Fitting a nanobody to a bacterial acetyltransferase

How do you bind a surface that is both greasy and charged? This site on the [ribosomal protein bS18]-alanine N-acetyltransferase from Methylophilaceae mixes methionines, leucines and aromatic rings with acidic side chains. Covering the nonpolar groups pays off, but taking water away from their charged neighbors has a cost.

The target sequence is: MRMEDLDTIMAIEQHIYPYPWTRGNFKDALNSGYSAWLLMHNEAIIGYSLMMLVLDEAHLLNLSIAKAYQKQGLGRYLLEYMVEIAKNNQMANMFLEVRPSNLSAIALYENMGFNEMAIRRGYYPAANGREDAVLMGLAL

The binder, a nanobody, starts as: QVQLQESGGGLVQAGGSLRLSCAVSGISGIIYAEYWYRQAPGKQRELVAIIFLFGRTKYADSAKGRFTISRDNTKNTVYLQMDNLKPEDTAVYYCNALAPFKRYWGQGTQVTVSS

Predicted complex (target, then binder):
């Protein structure tokens, strides 16, 4: 992922999320040297993922598939790729946060071997206030 | 309005102890790791200790066995207990917090160890 990809990424991000990352968030991640990857189909960006590597911990920050390509196993495909990158970089664990209401993402993460480790109360914005975050971890 | 406020520095004789504190406020996200760094005059800033989100710790070789990093989640405060201090530990000590999009630094606190 490069700065020139951000126009396309922002269009996807804003289309699929009610509370998207800002362009500034993506810029900050790239400028900080985060591990940032694209999923490509016929030269088109159809997904992306970003993780932060901190010593021996990987923190999966964003895993996104364009709406037209969802529910085709591509989320799992991209997540498996990010796990292999983390392993190749000698990471001992991968952690992520997810909304409890995101049942399909939780099912994906459980199927990949992630376990719930904690709940952060009121972490996410929501229509009627705040939603908790479920923190999950995977031993690598 | 993120603020990291170090305190607990000062002058101490060799062999003494100090406990540094870093109060963290205004961060609206998850903090993945908190760090203590130090910088002596004319030297590069060096890592001293790390505490991770779930309490795992790591230390620089110069700090192992003498320094202990800990966190009180109820006070949002990170500590560095420094024992058996030596003159070479004299430095400005900085706390640092790693959030999803930004690393935040404190202003630093001076530690001076006299012989």

All structures and outcomes here are computed predictions, untested by experiment. Residues are numbered sequentially along each chain, not by an antibody scheme. Every substitution is in the binder, and each variant is built on the best design so far.

Do p.Tyr32His, p.Arg56Phe and p.Lys58Tyr together loosen the binder's hold on the target? Yes, the predicted hold is reduced. They shrink a ring in CDR1, the first binding loop, and replace two positive charges in CDR2 with aromatics. Neither this variant nor the starting design is placed reliably on the target, so contacts cannot explain the result.

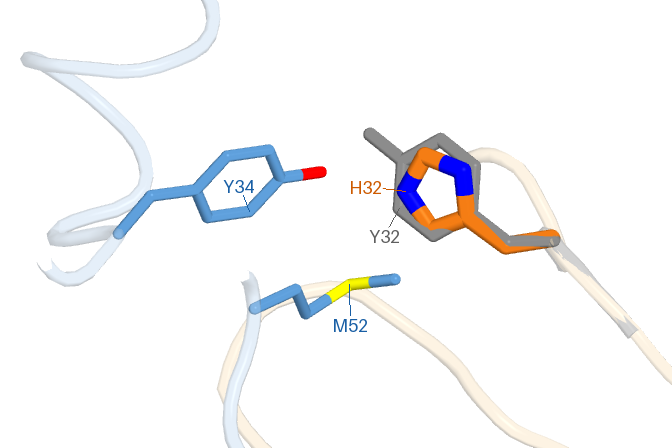
The p.Tyr32His substitution near target Tyr34 and Met52, with the old binder laid onto the new pose, the old side chain gray, the new one orange and target residues blue. Each close-up shows one of several predicted models, with close polar atoms joined by dashes; some don't hold up in repeat predictions, and the text doesn't count them.

What's the verdict on p.Tyr32His alone? Unfavorable: weaker predicted binding. The pose remains uncertain, but histidine is a setback even without the CDR2 changes.

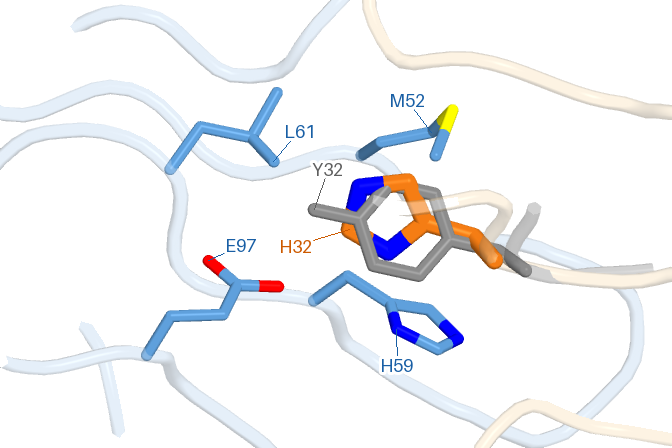
The p.Tyr32His substitution with target Met52, His59, Leu61 and Glu97.

Keep or toss p.Phe52Asp? Toss; modelled binding worsens. A nonpolar ring in CDR2 becomes a small acid, with no dependable pose to show what either touches.

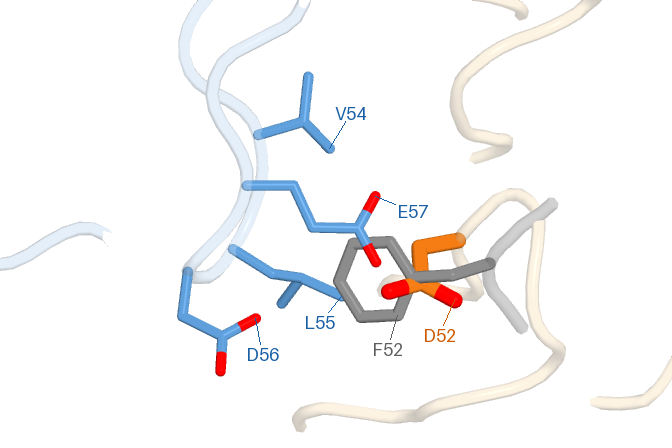
The p.Phe52Asp substitution with target Val54, Leu55, Asp56 and Glu57.

Does the variant with p.Tyr32Leu, p.Arg56Lys and p.Ala99Phe bind less well than the best design so far? Yes, less well, by prediction. All three loops change at once and the geometry is unresolved, so no single substitution takes the blame.

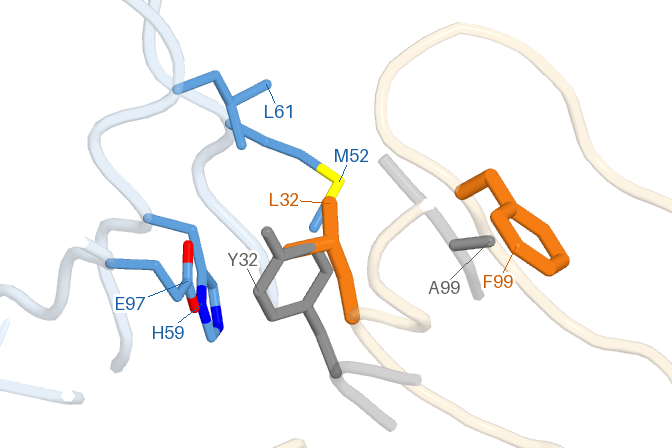
The p.Tyr32Leu and p.Ala99Phe substitutions with target Met52, His59, Leu61 and Glu97.

Do p.Ser28Thr, p.Gly29Asn and p.Tyr32Pro weaken the hold? Yes, the computed hold is weaker. Losing a glycine and gaining a proline could restrict the shape of CDR1, though there is no trustworthy pose to check this against.

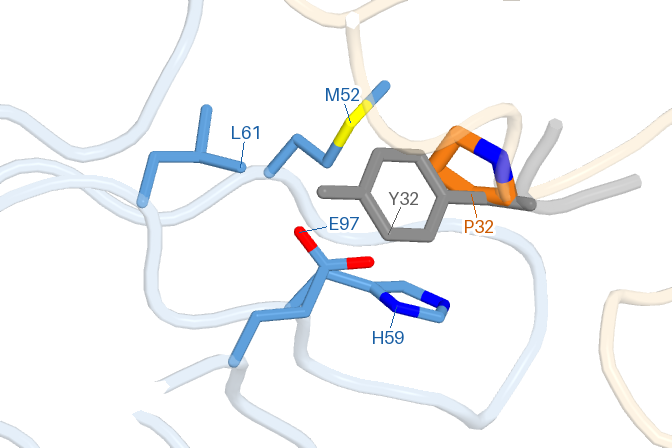
The p.Tyr32Pro substitution with target Met52, His59, Leu61 and Glu97.

What's the verdict on p.Phe101Leu? Unfavorable: binding is expected to weaken. This CDR3 position stays hydrophobic but loses its ring, and its contacts are uncertain both before and after.

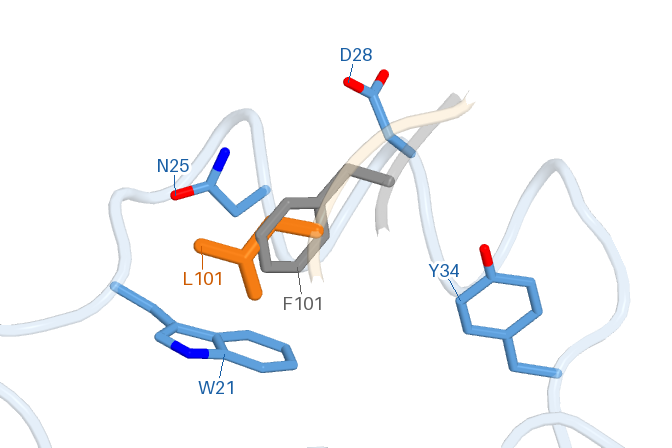
The p.Phe101Leu substitution with target Trp21, Asn25, Asp28 and Tyr34.

Keep or toss p.Phe54Leu? Toss; predicted binding worsens. The same trade in CDR2 also leaves the placement unsettled, and the starting design stays in the lead.

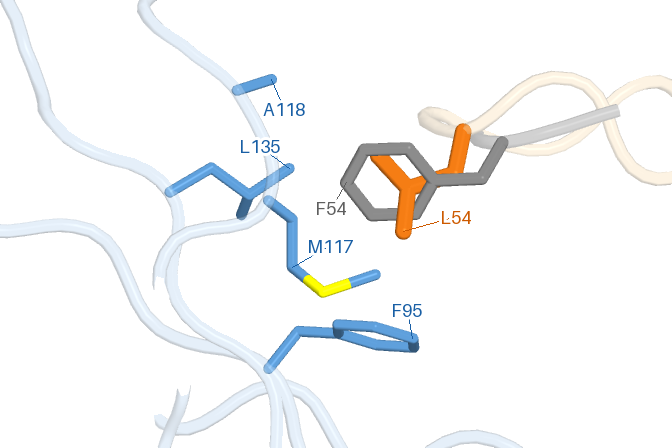
The p.Phe54Leu substitution with target Phe95, Met117, Ala118 and Leu135.

Does the p.Pro100Arg variant bind less well than the best design so far? No, it is predicted to bind far better, and the substitution is carried forward. Where the proline version had no clear placement, this one settles onto the target. Arg100, in CDR3, forms a salt bridge with target Glu97, rests against target Leu61 and makes a backbone hydrogen bond to target Tyr34. A long nonpolar stem with a positive tip plausibly suits this mixed surface, and removing proline may also free the loop's backbone.

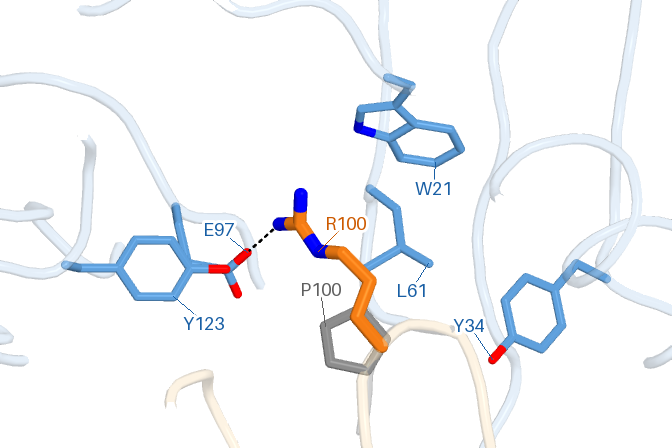
The p.Pro100Arg substitution with target Trp21, Tyr34, Leu61, Glu97 and Tyr123.

Does p.Arg56Lys reduce the hold? Yes, the modelled hold is reduced. Lysine keeps this CDR2 position's salt bridges to target Asp56 and Glu57 and adds packing against the latter. Elsewhere, however, binder Arg100 loses its bridge to target Glu97, which may account for the decline.

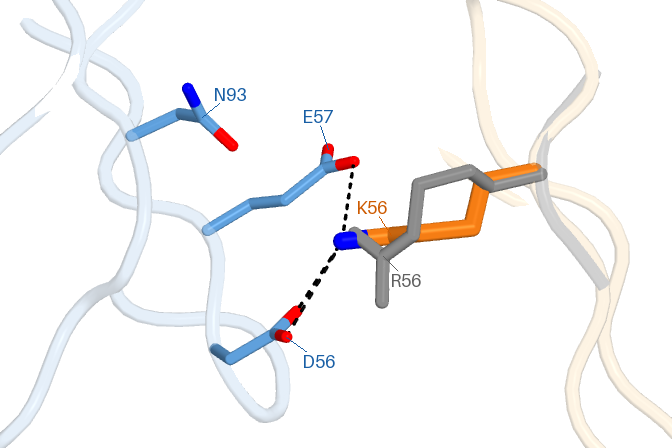
The p.Arg56Lys substitution with target Asp56, Glu57 and Asn93.

What's the verdict on p.Phe52Ser, p.Ala99Gly and p.Arg103His together? Favorable: stronger predicted binding, and all three are kept. In CDR2, Phe52 lay against target Val54, Leu55 and Glu57; serine instead hydrogen bonds to Glu57. In CDR3, Ala99 only grazed target Tyr34 and Met52, whereas glycine makes a backbone hydrogen bond to Tyr34. Binder His103 just brushes target Ser32, where arginine had no lasting contact.

Other contacts shift too. Binder Phe54 gains a backbone hydrogen bond to target Glu57, binder Leu53 meets target His59, binder Ile30 trades target Leu135 for Arg120, and binder Leu98 leaves target Val54. Smaller side chains may let the loops seat better, but no one substitution can claim the gain.

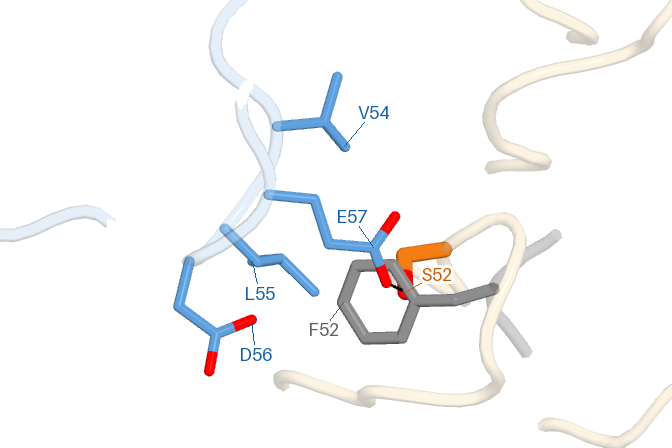
The p.Phe52Ser substitution with target Val54, Leu55, Asp56 and Glu57.

Keep or toss p.Arg56Lys on this new background? Either; predicted binding is about the same, and arginine stays. Both side chains lie against target Leu55 and Asp56 and form a salt bridge with Asp56. This time binder Arg100 loses no contact, which fits the idea that the earlier penalty was indirect.

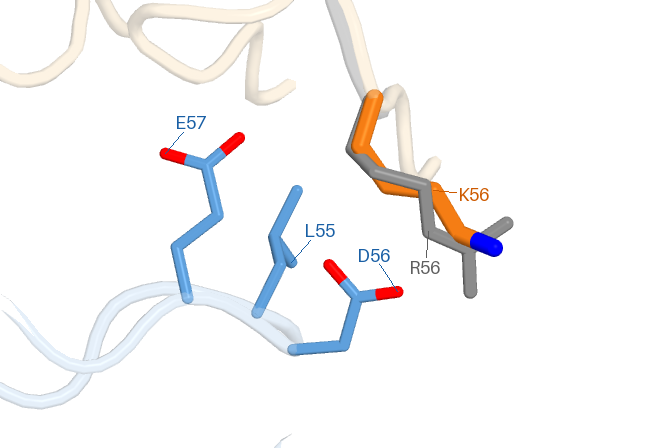
The p.Arg56Lys substitution with target Leu55, Asp56 and Glu57.

Does the variant with p.Tyr32Ala, p.Tyr35Gly and p.Arg56Tyr bind less well than the best design so far? Yes, far less well in the model. Binder Tyr32 lay against target Met52, His59, Leu61 and Glu97 and hydrogen bonded to Glu97; alanine reaches only Met52 and His59. Also in CDR1, Gly35 gives up a faint touch on target Val54. Binder Tyr56 adds contact with target Glu57 and a hydrogen bond to target Asn93, but forfeits the salt bridge to Asp56.

Meanwhile, binder Ile30 loses target Arg120 and Tyr123, although binder Leu98 regains target Val54. The missing ring at position 32 and the missing charge at 56 are both plausible causes, and this variant cannot separate them.

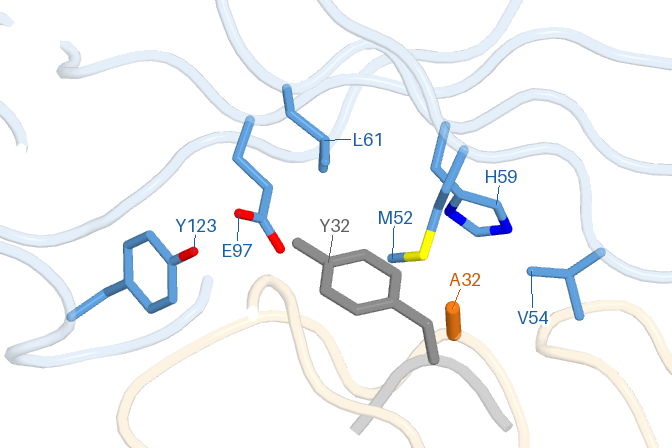
The p.Tyr32Ala substitution with target Met52, Val54, His59, Leu61, Glu97 and Tyr123.

Does p.Glu34Phe loosen the hold? No, the predicted hold becomes firmer, and the substitution is kept. Neither residue at this CDR1 position touches the target consistently, so direct contacts don't explain it. Binder Leu53 does gain a backbone hydrogen bond to target Glu57. Perhaps phenylalanine supports the loops from within, or shedding a negative charge helps near an acidic site.

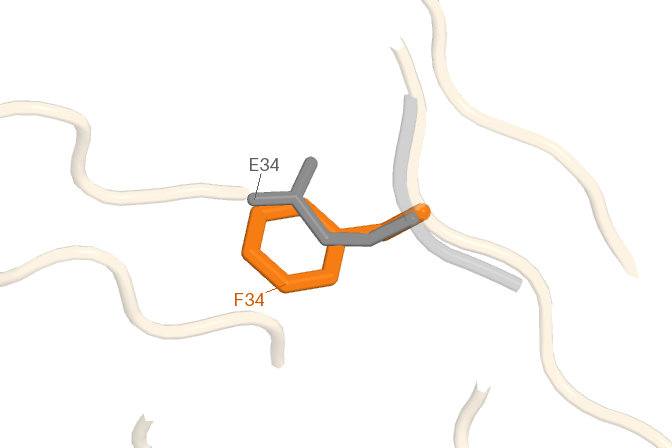
The p.Glu34Phe substitution, with no target residue close enough to draw.

What's the verdict on p.Phe54Asn, p.Gly55Asn and p.Lys102Asn? Unfavorable: weaker computed binding. In CDR2, Phe54 covered target Glu57, His59, Phe95, Met117 and Leu135. Asparagine adds a hydrogen bond to Glu57 but lets go of His59, Met117 and Leu135, while binder Asn55 loses glycine's slight contact with Glu57. In CDR3, Asn102 stays against target Asp28 and adds a hydrogen bond to it.

Binder Arg100 picks up target Trp21 but loses its salt bridge, binder Leu53 loses its backbone hydrogen bond, and binder Arg56 slips off target Leu55. The new hydrogen bonds apparently cannot repay these combined losses.

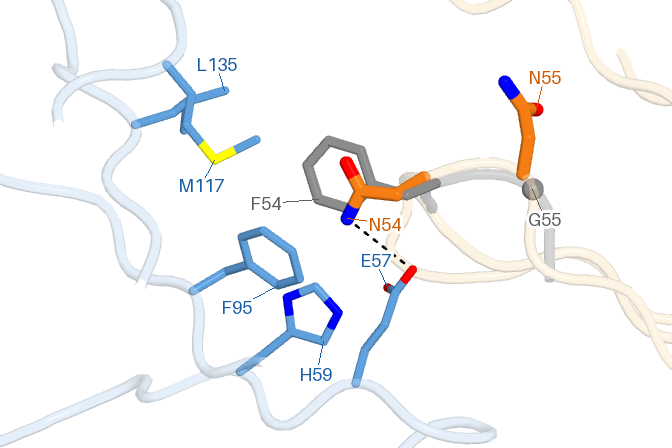
The p.Phe54Asn and p.Gly55Asn substitutions with target Glu57, His59, Phe95, Met117 and Leu135.

Keep or toss p.Tyr32Asp? Toss; predicted binding worsens sharply. Of tyrosine's target partners, aspartate retains only Met52, and its charge is probably unwelcome near Glu97. The damage spreads to CDR2, where Leu53 and Phe54 lose their backbone hydrogen bonds to target Glu57, and Phe54 parts from target Met117.

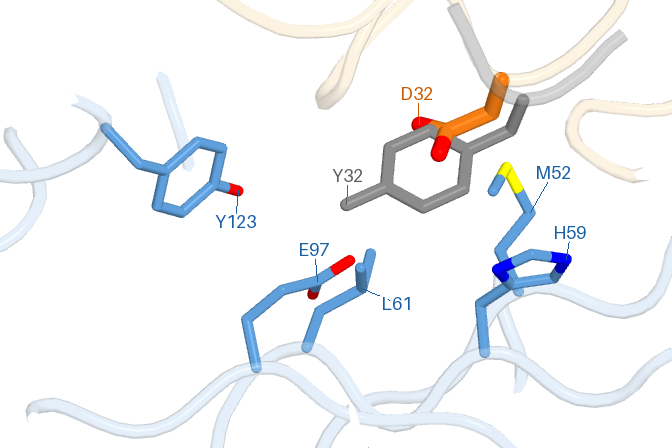
The p.Tyr32Asp substitution with target Met52, His59, Leu61, Glu97 and Tyr123.

The best design overall carries p.Glu34Phe, p.Phe52Ser, p.Ala99Gly, p.Pro100Arg and p.Arg103His. It has a confidently modelled interface and is predicted to bind far better than the start.

Its sequence is: QVQLQESGGGLVQAGGSLRLSCAVSGISGIIYAFYWYRQAPGKQRELVAIISLFGRTKYADSAKGRFTISRDNTKNTVYLQMDNLKPEDTAVYYCNALGRFKHYWGQGTQVTVSS

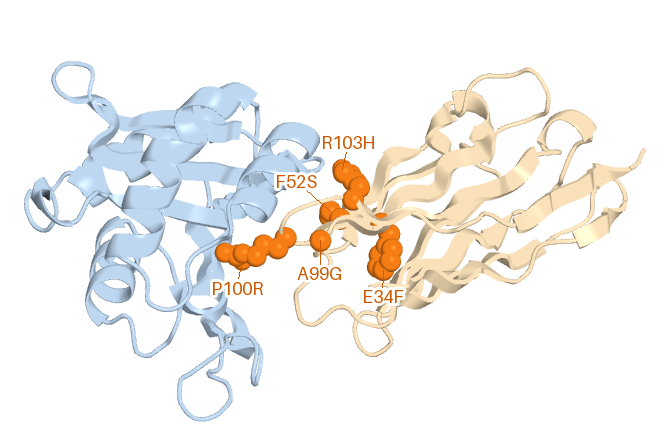
The whole final complex, with the target pale blue, the binder pale orange and side chains that differ from the start as orange spheres.

So what does this target want? The predictions favor a binder that gives its acids partners while covering the nonpolar surface beside them. Arginine at binder position 100 and tyrosine at 32 do both around target Glu97 and Leu61. Phenylalanine is preferred to leucine at 54, where it covers target Phe95, Met117 and Leu135, and at 101, beside target Trp21 and Asn25. A positive residue at 56 pairs with target Asp56, with arginine the safer choice. The binder's small Ser52 and Gly99, favored as a set with His103, hydrogen bond to target Glu57 and Tyr34 respectively, and phenylalanine at binder position 34 seems to help indirectly.

The predictions argue against acids at binder positions 32, 34 and 52, against proline at 100, and against trading the rings at 32, 54 and 101 for smaller side chains.